Q: What is the target, and where does the binder sit?

A: It is a bacterial histidine kinase, possibly just one domain. The site spans two helical stretches and nearby loops, mixing nonpolar and charged side chains.

Q: Here is the target sequence: MNILVIDDDAAVRKFICTTLLREHHTVLEADNGKTGLQMLAQHPEVELMVTDLIMPEKEGIETIMEARQSHPDLKIVAMSGGGKVGPENYLVLADALGANVTLKKPFSAQELLLSLKFMA

And here is the starting design, a 68-residue minibinder: SYYFEVLESLFDILKNYDLPEEILDMIEHILEYIARQIEESPDEEYLKIWREVFSEFKERLRKALRNQ

Co-folded model of the target and the binder:
């Protein structure tokens, strides 16, 4: 699969990308929503976007909304760190924005790969 | 349209869930983002309809925030 990964945390982004490359996916990286959306526009082969829901302030929210509006068939995994509230509340919100699956941070490689399988 | 689909989903969420303040604040940000996109429309009748929907949504959100 051709996968775009958006996360401003370099360590998390590297973990995700390394995991996906080991599974023979093609991976594009961005460290912010603006760059990620530019890459999405330039790479029509991208089938899946994995993005942090809560990036500095509310950027992940806007990234999902713009991506869904411009790419209605794109598969979206939204990642959430959990914050002060439980992941259930973030799941409900991400679903309203059009994310297909949510993934609570921290997650294992197995949890990441299972989230992709649920979209197949 | 996508924006109205998001609004419809958020209306349902506000009606059916008791959400903490942090999530309500994120919903408010979503509404403001959508408003910025739609308020650029040159269609005055469309804007009238939109503003009624937005006003109703903001009122529901304001009440939810006061209760938390």
């Amino acid at each position: 699969m051709n996968i775009l990964v958006i996360d401003d945390d370099a360590a998390v982004r590297k973990f995700i990308c390394t995991t996906l490359l080991r599974e023979h996916h093609t991976v594009l990286e961005a460290d912010n929503g603006k760059t990620g959306l530019q890459m999405l526009a330039q790479h029509p082969e991208v089938e899946l976007m994995v993005t942090d829901l809560i990036m500095p302030e509310k950027e992940g929210i806007e990234t999902i909304m713009e991506a869904r509006q411009s790419h209605p068939d794109l598969k979206i995994v939204a990642m959430s760190g959990g914050g002060k509230v439980g992941p259930e509340n973030y799941l409900v919100l991400a679903d309203a924005l059009g994310a297909n699956v949510t993934l609570k941070k921290p997650f294992s490689a197995q949890e990441l790969l299972l989230s992709l399988k649920f979209m197949a | 349209s996508y924006y109205f689909e998001v609004l419809e989903s958020l209306f349902d969420i506000l009606k059916n869930y008791d959400l903490p303040e942090e999530i309500l604040d994120m919903i408010e940000h979503i509404l403001e983002y959508i408003a910025r996109q739609i308020e650029e429309s040159p269609d005055e009748e469309y804007l009238k309809i939109w503003r009624e929907v937005f006003s109703e949504f903001k009122e529901r959100l304001r009440k939810a925030l006061r209760n938390q």

How do they meet?

A: Binder helix 1 lies against target residues including Q69, A96 and L97, and helix 2 against I61, E62, M65 and L93. All structures and binding outcomes here are predicted, not measured.

Q: L19F/D25L/Y33F: good idea or bad idea for binding?

A: Binder L19 and D25 graze target N89 and K58 respectively, while Y33 rests on target E62 and M65. Bad idea; predicted binding drops sharply. No reliable bound arrangement emerges, so contacts cannot show which edit is responsible.

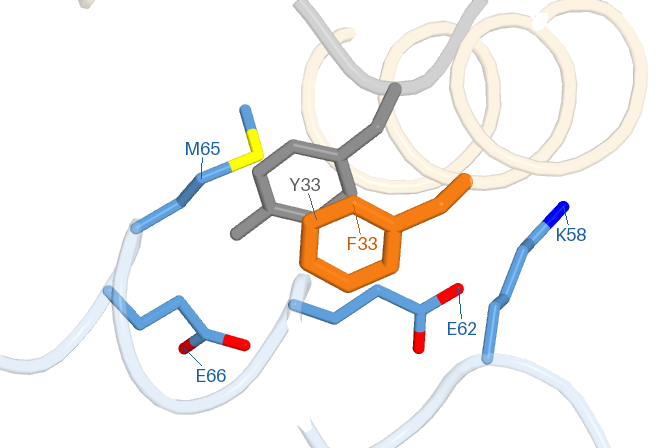
Y33F is shown by target K58, E62, M65 and E66, with the old side chain gray, the new one orange and target residues blue. Dashes in these pictures mark polar contacts in a single prediction; only those that persist from model to model count as bonds in the text.

Q: Would a P20S/Y33R candidate lose grip on the target?

A: Binder P20, in a loop, sits against target V85 and N89, and Y33 against target E62 and M65. Yes, its modelled grip loosens. R33 forms a salt bridge with target E62, but S20 loses target N89 and binder I23 loses target V85. Losing the rigid proline may cost more than the charge pair returns.

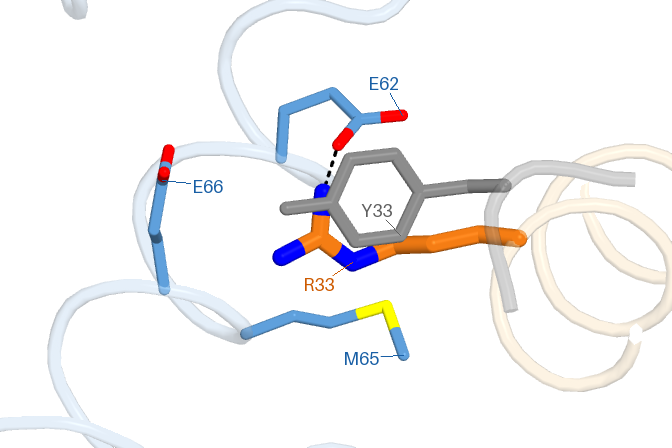
Y33R is shown by target E62, M65 and E66.

Q: Could Y3Q/P20W/D25F boost binding?

A: Binder Y3 touches target Q69, P20 meets target V85 and N89, and D25 skims target K58. No, predicted binding falls steeply. The binder has no dependable placement, leaving the cause open.

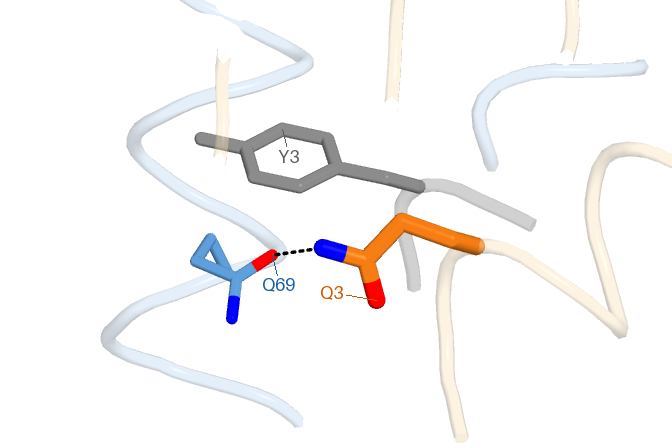
Y3Q is shown by target Q69.

Q: Does Y2F/S9N/I30L show enhanced affinity over the running best?

A: Binder Y2 lies against target M65, R68, Q69 and L97, hydrogen-bonding to the L97 backbone. S9 touches target A96, and I30 covers target I61, M65, L93 and L97. No, predicted affinity is diminished. F2, lacking the hydroxyl, loses target L97, and L30 loses target I61 and L93. These losses probably outweigh gains that include a hydrogen bond from N9 to the target's A96 backbone.

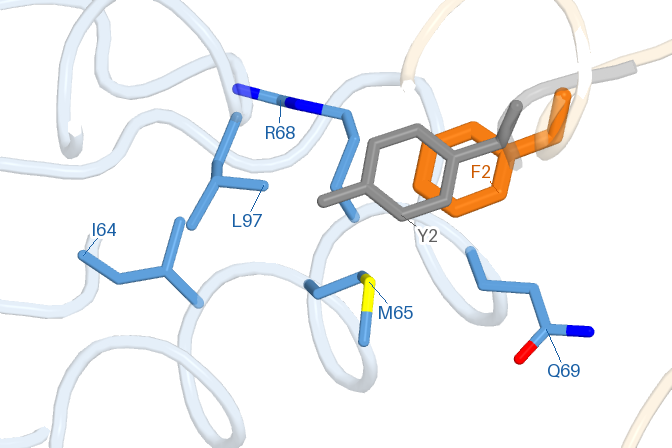
Y2F is shown by target I64, M65, R68, Q69 and L97.

Q: Is Y2I/S9F/I27F a good or bad idea?

A: Binder Y2 bonds to the target's L97 backbone, S9 meets target A96, and I27 leans on target L93. Bad idea; computed binding plunges, with no trustworthy pose. Isoleucine cannot supply tyrosine's hydrogen bond, and two new rings may crowd the interface.

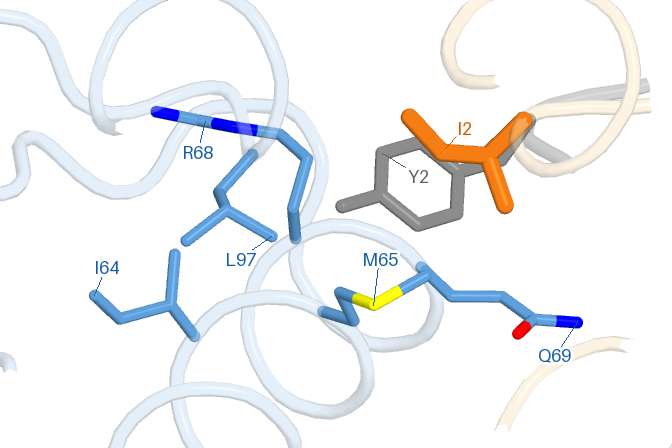
Y2I is shown by target I64, M65, R68, Q69 and L97.

Q: Would S9K/I13A loosen the binder's grip?

A: In binder helix 1, S9 touches target A96 and I13 touches target V92. No, its predicted grip tightens, and this becomes the running best. K9 keeps target A96, A13 only brushes target V92, and binder L10 gains target A96. The smaller alanine may let the helix settle while lysine complements nearby target D95, but neither edit is tested alone.

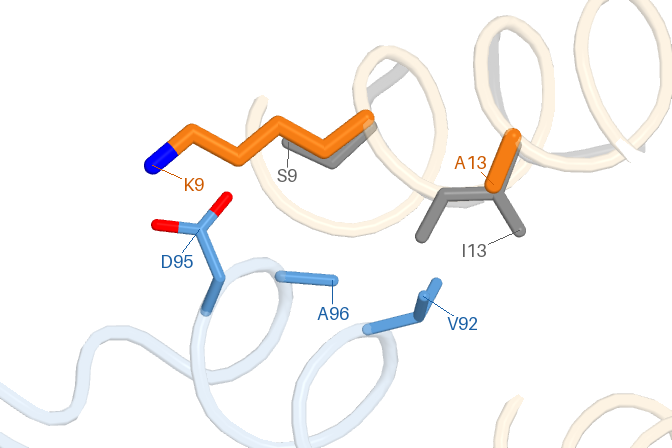
S9K/I13A is shown by target V92, D95 and A96.

Q: Could adding K9R/E22M strengthen binding?

A: Binder K9 rests on target A96, while E22 in helix 2 hydrogen-bonds to target Y90 and the K84 backbone. No, binding is expected to fall greatly, and no convincing complex forms. Methionine cannot make those bonds, although arginine may also contribute.

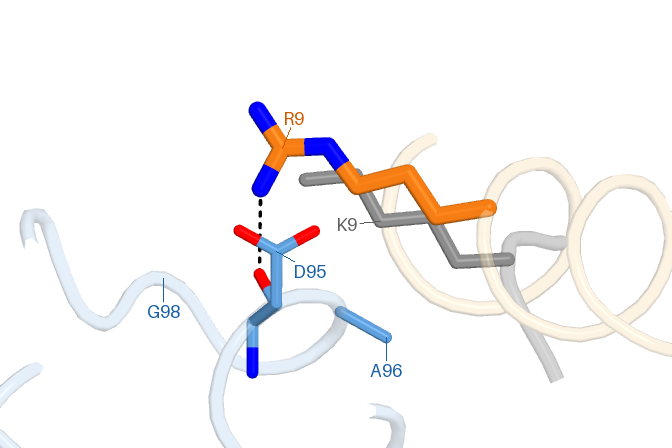
K9R is shown by target D95, A96 and G98.

Q: Does E40A/Y46L improve on the running best's affinity?

A: Binder E40 in helix 2 and Y46 in helix 3 make no lasting target contact. No, predicted affinity is comparable, so the edits are not kept. Both replacements also stay clear of the target, which likely explains it.

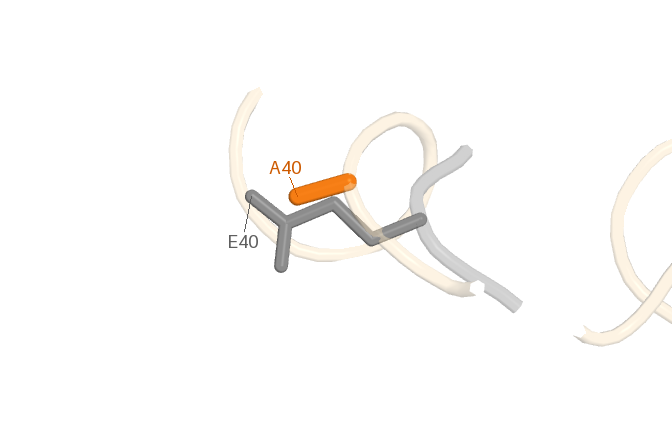
E40A is shown, with no target residue near enough to draw.

Q: A13S/Y46L: good idea or bad?

A: Binder A13 grazes target V92, and Y46 is off the interface. Neither, really. Predicted binding holds steady, and the running best stands. S13 touches target V92 just as lightly, suggesting either small side chain fits.

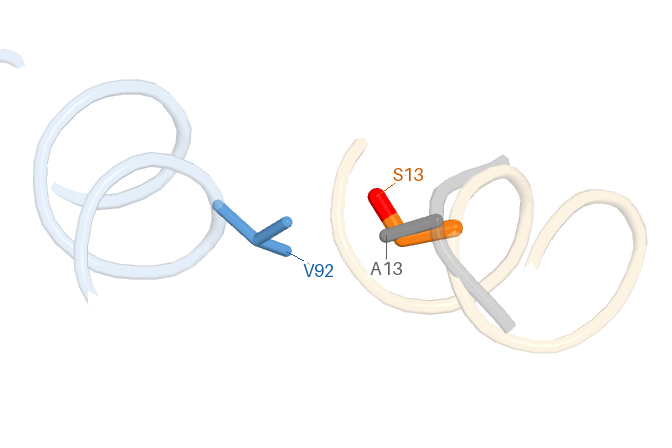
A13S is shown by target V92.

Q: Would a K9F/L10Y candidate lose its hold?

A: Binder K9 and L10 both lie against target A96. Yes, its modelled hold weakens greatly. No pose is reliable, but two aromatic rings may be too bulky where the helix passes close to the target.

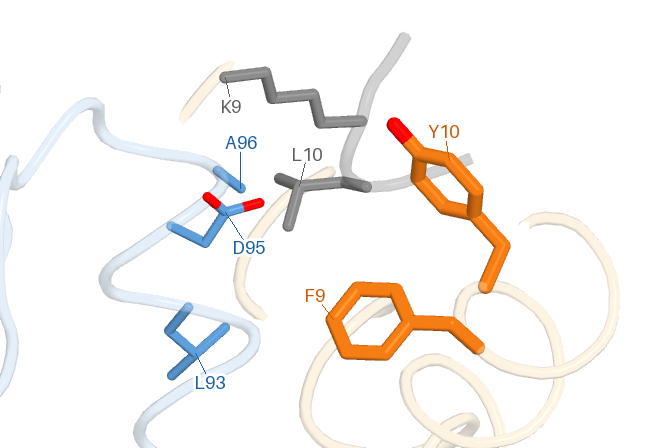
K9F/L10Y is laid onto the earlier design's pose, by target L93, D95 and A96.

Q: Could K9L/I23N boost binding?

A: Binder K9 meets target A96, and I23 nestles among target V85, N89, Y90 and L93. No, predicted binding is much reduced, with no settled placement. Polar asparagine probably suits that largely nonpolar patch poorly, though losing the lysine may matter too.

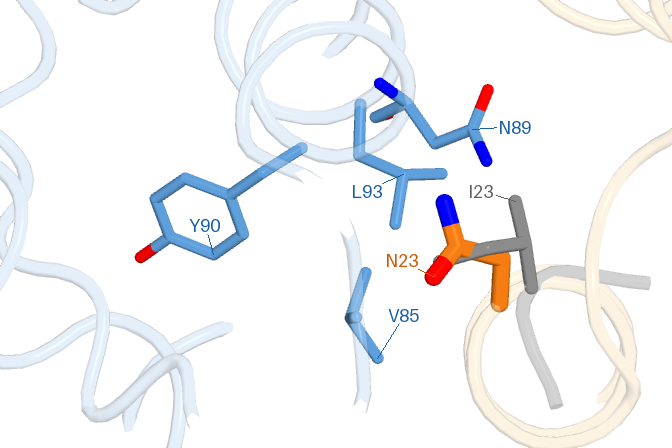
I23N is shown by target V85, N89, Y90 and L93.

Q: Is affinity enhanced with Y3H/E22L/I23H?

A: Binder Y3 touches target M65 and Q69, E22 bonds to target K84 and Y90, and I23 fills the patch beside target V85. No, computed affinity is greatly diminished. H3 bonds to target Q69 but loses M65, L22 trades its hydrogen bonds for contact with target V85, and H23 loses that valine. Binder P20 also lets go. Disruption around this loop seems to outweigh a new salt bridge between binder D25 and target K58.

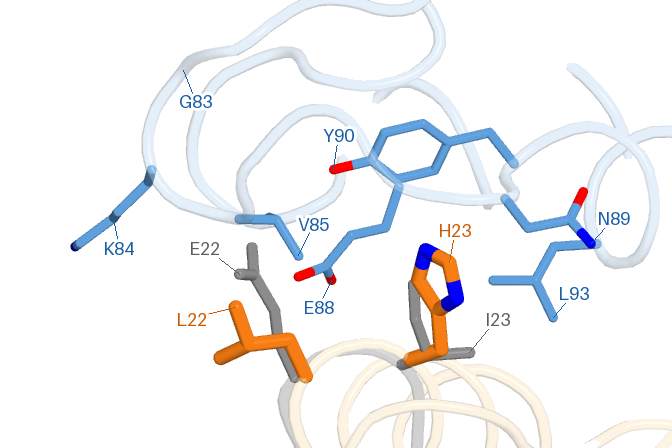
E22L/I23H is shown by target K84, V85, N89, Y90 and L93.

Q: Is Y2W/L10F/H29K good or bad for binding?

A: Binder Y2 bonds to the target's L97 backbone, L10 touches target A96, and H29 lies on target K58 and E62, hydrogen-bonding to the latter. Bad; predicted binding drops sharply. F10 adds target L93 and binder K9 pairs with target D95, but W2 loses the backbone bond and target Q69, and K29 disengages. Target K58 may repel the new lysine.

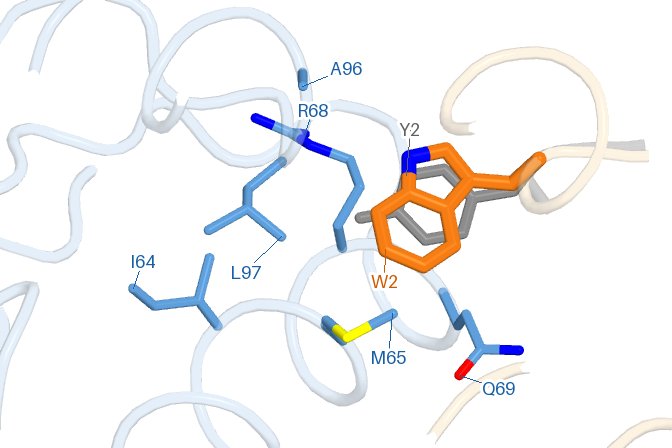
Y2W is shown by target M65, R68, Q69 and L97.

Q: Would K9N/L10M/M26Q weaken the grip?

A: Binder K9 and L10 touch target A96, while M26 lies across target I61, Y90 and L93. Yes, the predicted grip loosens. N9 bonds to the target's A96 backbone, but M10 scarcely reaches that residue and Q26 loses target Y90. Poorer nonpolar packing is a plausible cause.

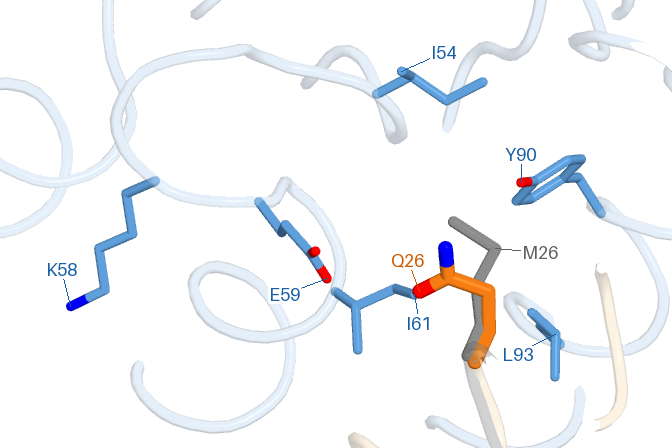
M26Q is shown by target I54, K58, I61, Y90 and L93.

Q: Could I23R/I34V/R36K raise affinity?

A: Binder I23 contacts target V85, N89, Y90 and L93, I34 meets target M65, and R36 skims target E62. No, expected affinity falls steeply. R23 bonds to target Y90 but loses L93, and binder E22 loses its own bond to that tyrosine. V34 hardly reaches target M65, and K36 makes no stable contact. A charge in the nonpolar patch may be much of the trouble.

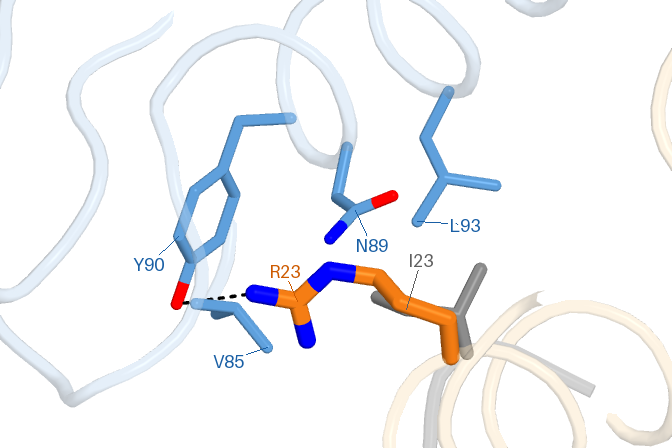
I23R is shown by target V85, N89, Y90 and L93.

Q: Does H29Y/W50F/L65M bind more tightly than the running best?

A: Binder H29 touches target K58 and bonds to E62, while W50 and L65 in helix 3 are off the interface. No, predicted affinity is comparable, and the edits are dropped. Y29 keeps histidine's contacts and adds target I61, while F50 and M65 remain uninvolved. The contacts do not explain why the extra packing brings no gain.

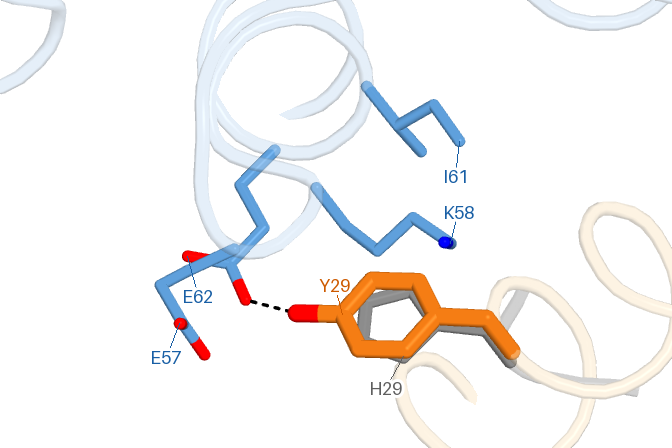
H29Y is shown by target E57, K58, I61 and E62.

Q: Y17Q/H29F/F54K: good idea or bad?

A: Binder H29 sits on target K58 and E62, while Y17 in the loop and F54 in helix 3 have no persistent target contact. Good idea; predicted affinity rises, making this the running best. F29 covers target K58, I61 and E62 without a hydrogen bond, Q17 brushes target V92, and K54 stays clear. Binder E22 loses its bond to target Y90. The nonpolar ring may help, but tyrosine reaches the same residues without a gain, so the other edits may share the credit.

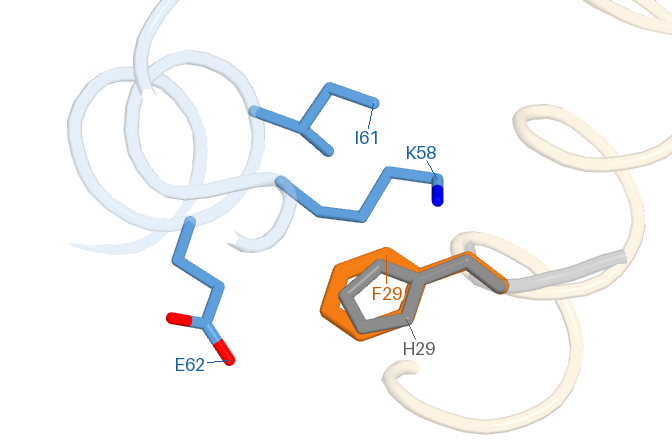
H29F is shown by target K58, I61 and E62.

Q: Which design is best overall?

A: The one carrying S9K/I13A/Y17Q/H29F/F54K, which has a confidently modelled interface and is predicted to bind far better than the start. Its sequence is: SYYFEVLEKLFDALKNQDLPEEILDMIEFILEYIARQIEESPDEEYLKIWREVKSEFKERLRKALRNQ

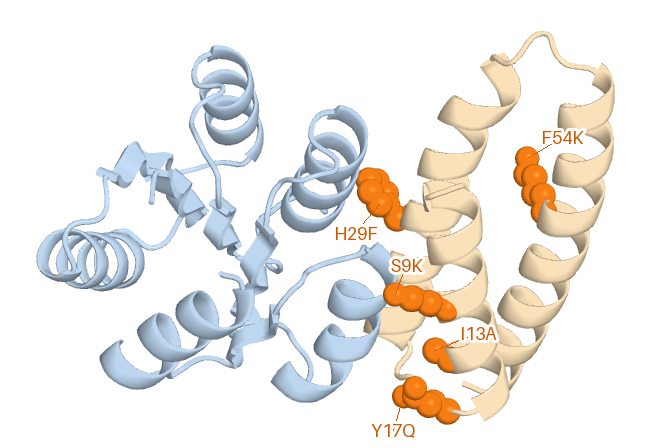
The final complex shows the target in pale blue and the binder in pale orange, with side chains that differ from the start as orange spheres.

Q: What does this target want from a binder?

A: The predictions favor a nonpolar face on binder helix 2, with I23, M26, I27, I30 and I34 covering target I61, M65, Y90, L93 and L97. Beside them, aromatic F29 and Y33 lie against target E62. In binder helix 1, they favor tyrosine at 2 for its bond to the target's L97 backbone, lysine at 9, which now bonds to the target's D95 backbone, leucine at 10 and a small residue at 13. Binder P20 and E22 hold the target loop at V85 and K84.

Because the edits come in groups, the cautions are inferences. Avoid polar or charged residues at binder positions 23 and 26, bulky rings at 9 and 10, and replacing Y2, P20 or E22. An added hydrogen bond or salt bridge does not appear to make up for lost packing.